The target was the DUF393 domain-containing protein from Spartinivicinus, and the binder was a 69-residue minibinder.

Target sequence: MDKIIIYYDAVCPSCQRDQQWFNHVIDKNKIEWCDINENKEALLKAGINPKEALTSLHIQLADGAIVNDIDAYIALLKLSPWLRVIAWVMNFKMIKHYLHIIYQKSVHERLKKSNRLP

Starting binder sequence, the first baseline: NNNKEEKKKKEIAKEMIQDMIDMIEELIELIKEELKGEKDPKKRKEMKKNIRILEAALKFLKKRLKKLQ

Structure prediction before any mutation:
């Protein structure tokens, strides 16, 4: 059975915190972590632009589809029974829109602080 | 050792729930601020609906957090 592959920024402290959390609430047999800083060939084979992988979370679903940004978080949260409620809330159009704005601002500030702006 | 892992997992869950609460509170404030300037009745109704959804999510999360304490 194929796992969801999570393409994450392993040098980012907030991304490391997210990884720690997801490892505790999602069945580890369903997910696999791939550090974007050490696996650029894997990103290219998946059709993911490495610069875009730096600015938003990308995941590959079991069926091979690539999902990113807030949609990636929604898909991961759906793997936990009680977090599906939060995923459902996040999927409302207006809520998703504002989440995306907040998320991109946070990513931008994180990359600026570490001098890694694309 | 098992007790340390259980305590750490519980603290991680509390932290995540608190982070989600903080994010939802920020979202509510953003939508309320946008609502002040929105004159279209249909958009105002949609904004109010989304605030109610977010407030229900807050209640759900605060209840989960209380159960972990």
């Amino acid at each position: 059975m194929d796992k969801i592959i999570i393409y994450y920024d392993a040098v980012c402290p907030s991304c490391q915190r997210d990884q720690q959390w997801f490892n505790h609430v999602i069945d580890k047999n369903k997910i696999e972590w791939c550090d974007i800083n050490e696996n650029k060939e894997a990103l290219l084979k998946a059709g993911i632009n490495p610069k875009e992988a730096l600015t938003s979370l990308h995941i590959q679903l079991a069926d091979g589809a690539i999902v990113n940004d807030i949609d990636a978080y929604i898909a991961l949260l759906k793997l936990s029974p009680w977090l599906r409620v939060i995923a459902w809330v996040m999927n409302f159009k207006m809520i998703k829109h504002y989440l995306h704005i907040i998320y991109q601002k946070s990513v931008h500030e994180r990359l600026k602080k570490s001098n890694r702006l694309p | 050792n098992n007790n340390k892992e259980e305590k750490k997992k519980k603290e991680i869950a509390k932290e995540m729930i608190q982070d989600m609460i903080d994010m939802i509170e920020e979202l509510i404030e953003l939508i309320k601020e946008e609502l002040k300037g929105e004159k279209d009745p249909k958009k105002r109704k949609e904004m109010k609906k989304n605030i109610r959804i977010l407030e229900a999510a807050l209640k759900f999360l605060k209840k989960r957090l209380k159960k972990l304490q």

Structures and outcomes alike were computed, so every binding effect described here is a prediction, not a measurement.

## D19Q and I53L

What D19Q and I53L together were predicted to do to binding was leave it as is, and the baseline stayed unchanged. Asp19, on the binder's first helix, had formed a salt bridge with the target's Arg17. Gln19 gave that up and lay against the target's Trp21 instead. On the second helix, Leu53 kept the contacts of Ile53 with the target's Val89 and Phe92. The new contact with Trp21 may have offset the lost charge pairing, and swapping one aliphatic side chain for another probably mattered little.

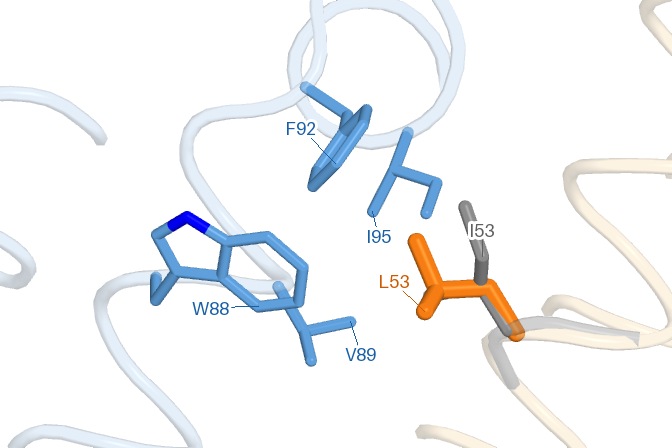
I53L with the target's Trp88, Val89, Phe92 and Ile95; the old side chain is gray, the new one orange and the target's residues blue. These views use one predicted model apiece and draw its polar contacts as dashes; a bond that most other predictions lack is treated as absent in the text.

## R64I

After R64I, the binder was predicted to show a loss in affinity relative to the baseline, so the change was dropped. Arg64 sits near the end of the second helix, where it rested against the target's Trp82. Ile64 still touched Trp82, so the listed contact survived while the predicted binding did not. Contact alone therefore does not explain the result. One inference is that the long, positively charged arginine suited this tryptophan better than a shorter, purely aliphatic side chain.

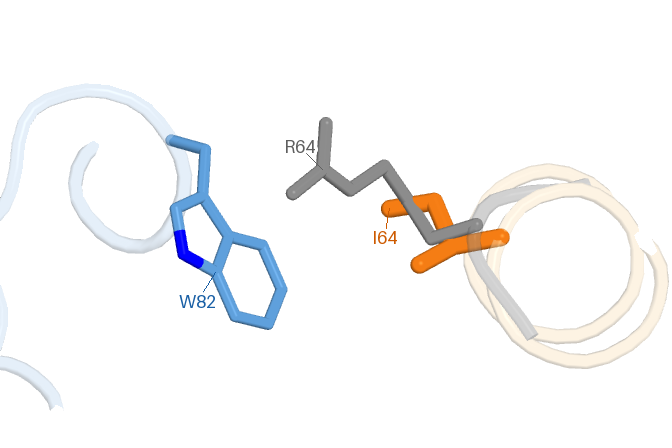
R64I beside the target's Trp82.

## E34R and M47R

There was reason, from the computation, to expect that E34R and M47R together made binding to the target weaker, and neither was kept. Glu34, late in the first helix, lay against the target's Tyr98, and Met47, on the second helix, against the target's Met94. Both arginines held on to those contacts, though Ile12, far along the first helix, lost its contact with the target's Gln20. The target carries Lys93 and Lys96 on either side of Met94 in sequence, so added positive charge was probably unwelcome here. The pair leaves open which arginine did more harm.

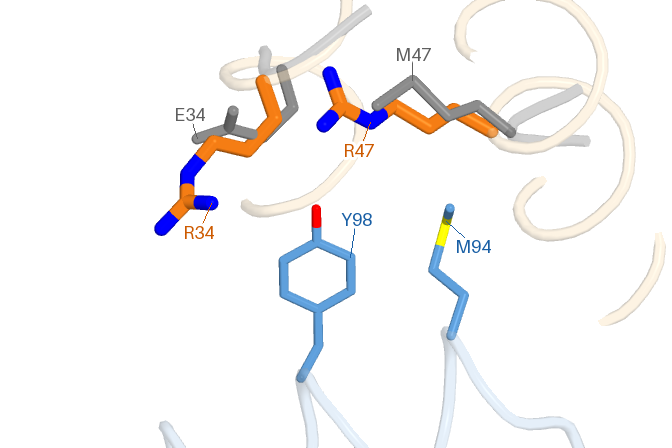
M47R and E34R with the target's Met94 and Tyr98.

## E46D and R64Q

The variant with E46D and R64Q showed unchanged predicted binding to the target, and the baseline stood. Glu46, at the start of the second helix's contact surface, had touched the target's Met94. The shorter Asp46 hardly reached it. Gln64 kept the contact with the target's Trp82 that Arg64 had made, and the binder's Ile31 gained one with Met94. That gain may have made up for the weakened contact from position 46, but the two changes were not tested apart.

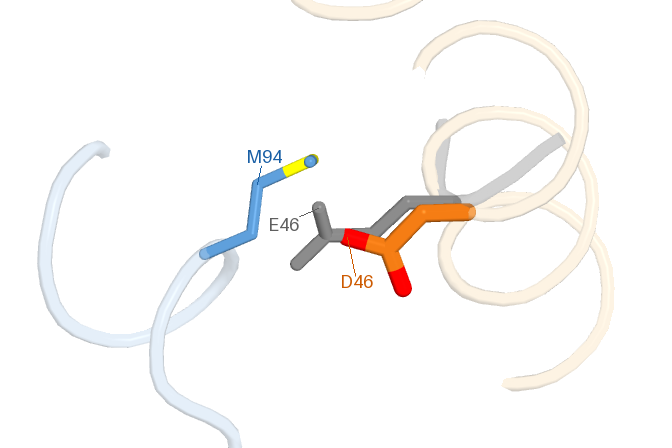
E46D beside the target's Met94.

## M20V

For M20V the predicted call was worse, and methionine stayed in the baseline. Met20, in the middle of the first helix, had reached the target's Leu83. Val20 lost that contact and met the target's Trp21 instead. The disturbance spread: Ile12 lost its contacts with the target's Gln20 and Trp21, and Phe60, on the second helix, lost Ile86. This was a single change, so the predicted loss belongs to it. Valine is shorter than methionine and was probably too small to fill the space toward Leu83.

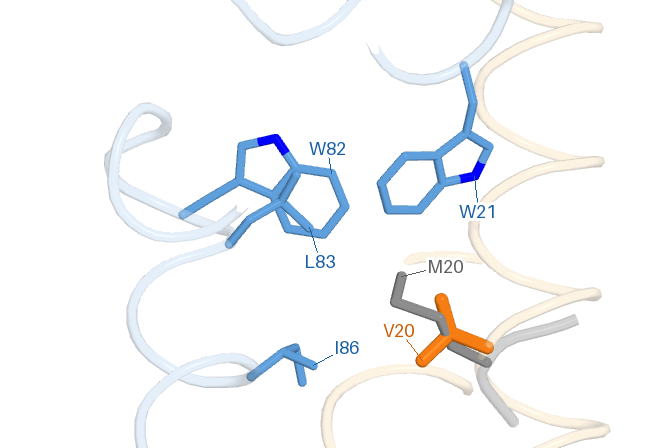
M20V with the target's Trp21, Trp82, Leu83 and Ile86.

## F60I and R64N

What F60I and R64N together were predicted to do to binding was weaken it, and the baseline was kept. Phe60, on the second helix, had lain against the target's Trp82 and Ile86. Ile60 lost both and made only a faint contact with the target's Val85. Asn64 still touched Trp82. The loss of a large aromatic side chain from a greasy, tryptophan-containing surface is a likely contributor, but the change at position 64 may have added to it.

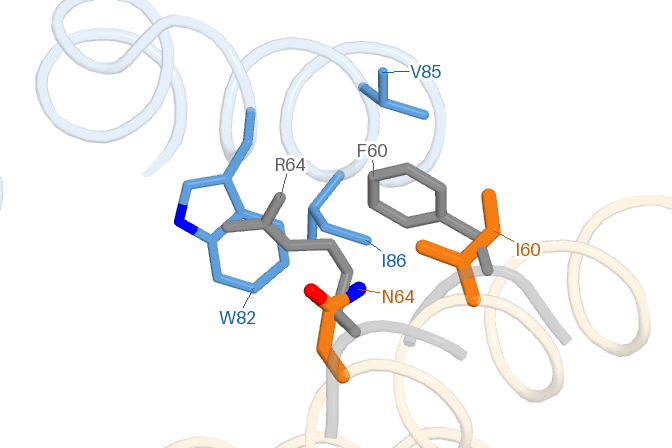
F60I and R64N with the target's Trp82, Val85 and Ile86.

## D19T

After D19T, the binder was predicted to show a gain in affinity over the baseline, and the change was carried forward. As with glutamine earlier, Thr19 gave up the salt bridge with the target's Arg17 and lay against the target's Trp21. This time the binder's Glu15, one helical turn earlier, also gained a hydrogen bond to Trp21. The salt bridge therefore seems dispensable. The extra hydrogen bond may help explain why threonine was predicted to gain where the design containing glutamine did not.

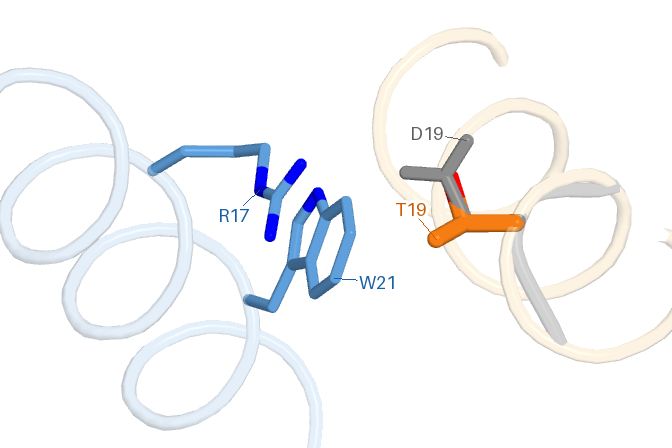
D19T with the target's Arg17 and Trp21.

## A57S and R64N

There was reason, from the prediction, to expect that A57S and R64N together made binding to the target weaker than the new baseline carrying D19T, and both were dropped. Ala57, on the second helix, had sat against the target's Val89. Ser57 made only a marginal contact there. Asn64 kept touching the target's Trp82 and added a hydrogen bond to it. That bond did not rescue the design. A polar hydroxyl facing an aliphatic valine may have been part of the cost, though the changes were not separated.

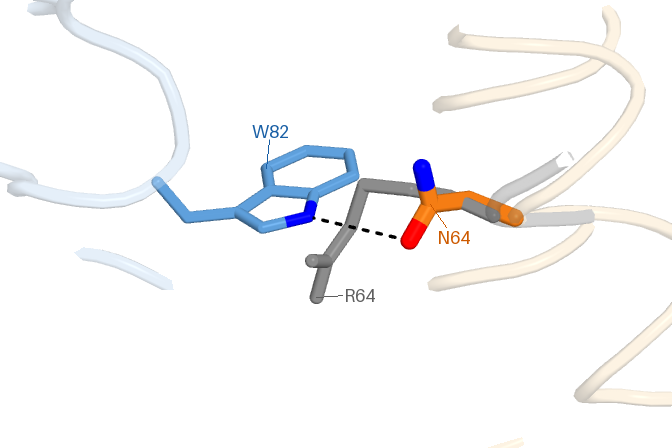
R64N beside the target's Trp82.

## K49F

The K49F variant showed unchanged predicted binding to the target, so lysine remained. Lys49, on the second helix, had no lasting contact with the target. Phe49 lay against the target's Phe92, in a loop, and the binder's Ile31 gained contact with the target's Met94. Two added nonpolar contacts would usually look favorable, yet the prediction did not move. The contacts do not explain why.

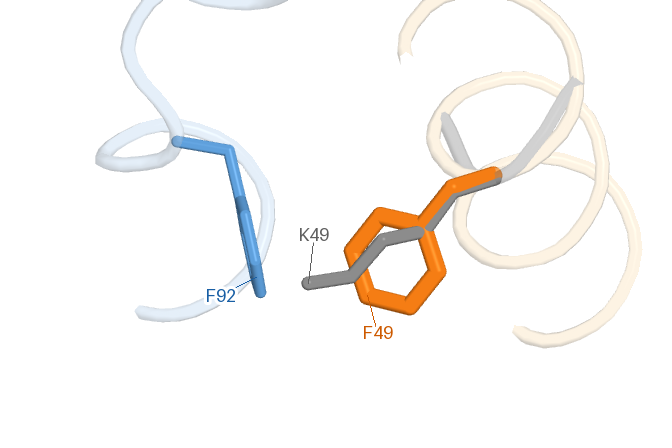
K49F beside the target's Phe92.

## L27R and L30K

For L27R and L30K together the predicted call was far worse, and the baseline was retained. Leu27 had lain against the target's Tyr98, Leu99 and Ile102, and Leu30, nearly one turn further along the first helix, against Ile102. With arginine and lysine in their places, the prediction no longer settled on a reliable placement of the binder, so no new contacts can be described. Putting two positive charges into a nonpolar part of the interface is the likely reason for so large a predicted loss, but the pair does not show how much each contributed.

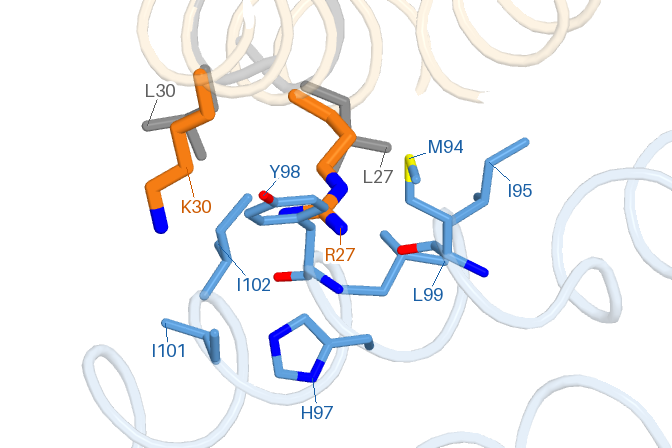
L27R and L30K, laid onto the earlier design's pose, with the target's Met94, Ile95, His97, Tyr98, Leu99, Ile101 and Ile102.

## E15D

What E15D was predicted to do to binding was leave it as is, and glutamate stayed in the baseline. Glu15, on the first helix, had both touched the target's Trp21 and hydrogen-bonded to it. Asp15 kept both interactions and added a salt bridge with the target's Arg17, while Ile12 lost its contact with the target's Gln20. The side chain kept its negative charge, and the gain and loss may roughly have cancelled. As with Asp19, a salt bridge to Arg17 brought no visible predicted advantage.

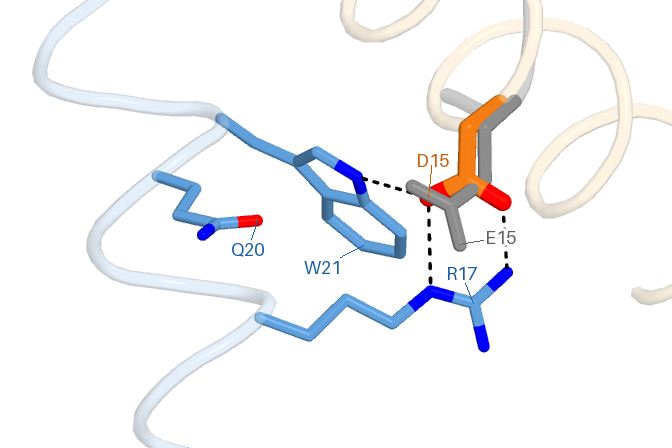
E15D with the target's Arg17, Gln20 and Trp21.

## L30M

After L30M, the binder was predicted to show parity in affinity with the baseline, which remained as it was. Leu30 had rested against the target's Ile102. Met30 kept that contact and also reached the target's Tyr98. Both side chains are nonpolar and similar in size, which probably explains why the surface accepted either. The additional contact with Tyr98 brought no predicted benefit.

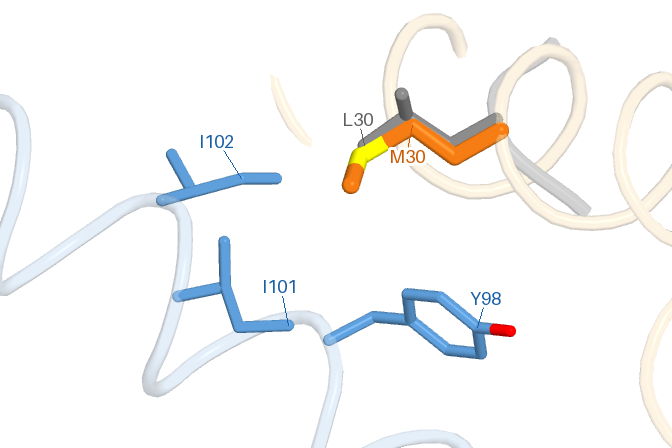
L30M with the target's Tyr98, Ile101 and Ile102.

## L27A and F60Y

There was reason, from the computation, to expect that L27A and F60Y together made binding to the target stronger, and both were carried forward. Ala27 kept only faint contacts with the target's Tyr98, Leu99 and Ile102, where Leu27 had lain firmly. Tyr60 kept the aromatic contacts with the target's Trp82 and Ile86, added Val85, and formed a hydrogen bond to the backbone of Trp82. The binder's Ile31 also gained contact with the target's Met94. Tyrosine's ability to combine an aromatic ring with a polar group plausibly helped, but the pair does not prove which change brought the gain.

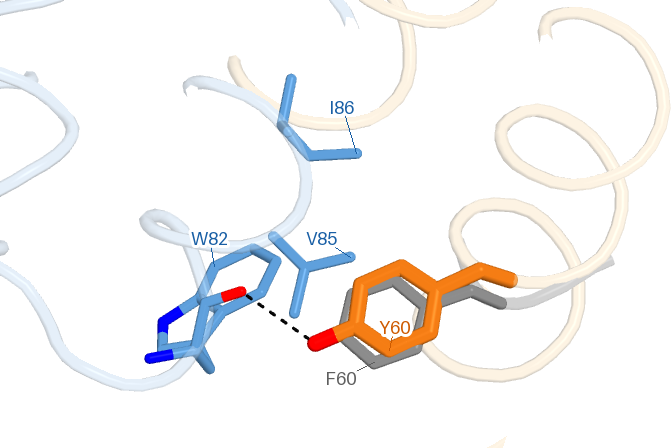
F60Y with the target's Trp82, Val85 and Ile86.

## E26D and R64I

The variant with E26D and R64I showed reduced predicted binding to the target compared with the new baseline, which carried D19T, L27A and F60Y. Neither change was kept. Asp26, on the first helix, held the contact with the target's Ile102 that Glu26 had made. Ile64 lost its hold on the target's Trp82, and Ile17 lost Trp82 as well, while Met20 gained Ile86. R64I had also been predicted to weaken binding when tested alone, so it is the likelier source of the loss, though a cost from E26D cannot be excluded.

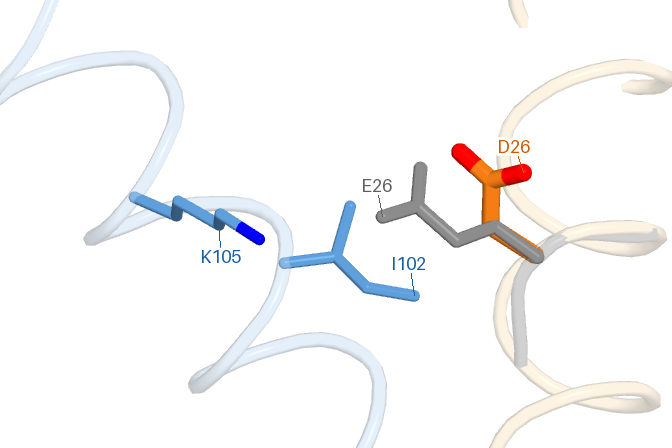
E26D with the target's Ile102 and Lys105.

## E15D on the current baseline

For E15D, tried again in this new setting, the predicted call was no difference, and glutamate stayed. Here Glu15 lay against the target's Arg17. Asp15 formed a salt bridge with Arg17 and a hydrogen bond to the target's Trp21. Even these two polar interactions left the prediction level, in line with the earlier test. Keeping the negative charge may be what made the two residues interchangeable.

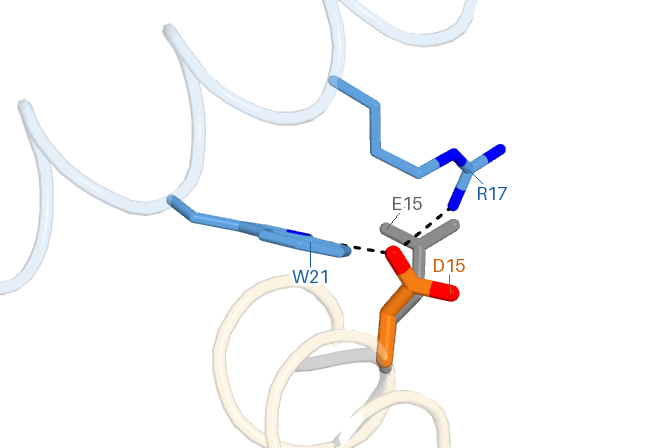
E15D with the target's Arg17 and Trp21.

## M16L and K66A

What M16L and K66A together were predicted to do to binding was leave it as is, and neither was adopted. Met16, on the first helix, had lain against the target's Trp21, and Leu16 did the same. Position 66, near the end of the second helix, had no lasting target contact before or after. Swapping one nonpolar side chain for another against Trp21 probably preserved what mattered there.

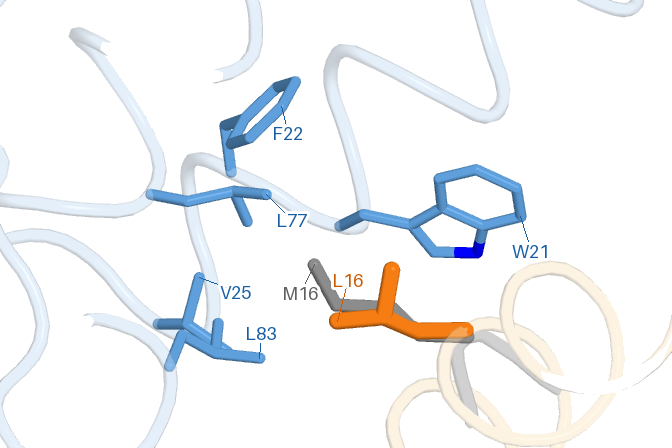
M16L with the target's Trp21, Phe22, Val25, Leu77 and Leu83.

## The best design

The best design was the baseline carrying D19T, L27A and F60Y, predicted to bind better than the starting binder.

Final binder sequence: NNNKEEKKKKEIAKEMIQTMIDMIEEAIELIKEELKGEKDPKKRKEMKKNIRILEAALKYLKKRLKKLQ

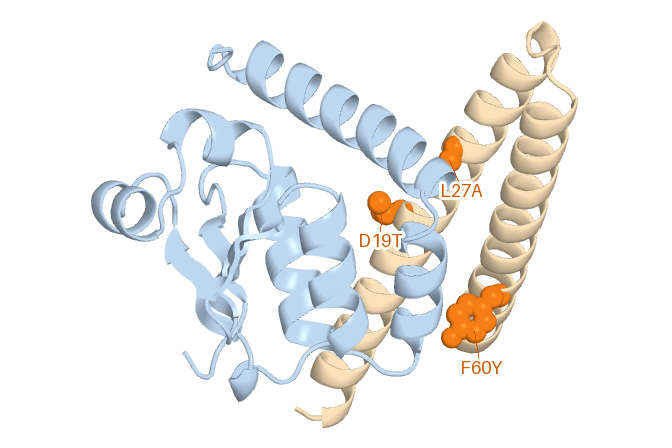
The whole final complex, with the target in pale blue, the binder in pale orange and the side chains that differ from the start as orange spheres.

## What this target wants from a binder

The predictions favor two helices presenting a mostly nonpolar face to the target. On the first helix, position 20 favors methionine over the shorter valine for reaching Leu83, and position 30 accepts leucine or methionine near Ile102. Position 16 appears to accept either residue against Trp21. Position 27 need not be large, since alanine appeared in a better design, but arginine there together with lysine at 30 was predicted to be very damaging.

On the second helix, position 60 appears to want an aromatic side chain, with tyrosine promising beside Trp82. Arginine is the safest choice at 64: isoleucine was predicted to be worse alone, and asparagine appeared only in weaker pairs, though glutamine was tolerated in one. Small, nonpolar alanine looks preferable to serine at 57, with the doubt that comes from a paired test.

Salt bridges to the target's Arg17 were not rewarded: threonine at 19 was favored over aspartate, and aspartate at 15 matched glutamate. Added positive charge is best avoided near Met94, Tyr98 and Ile102, as is trading the larger nonpolar side chains for ones too short to reach.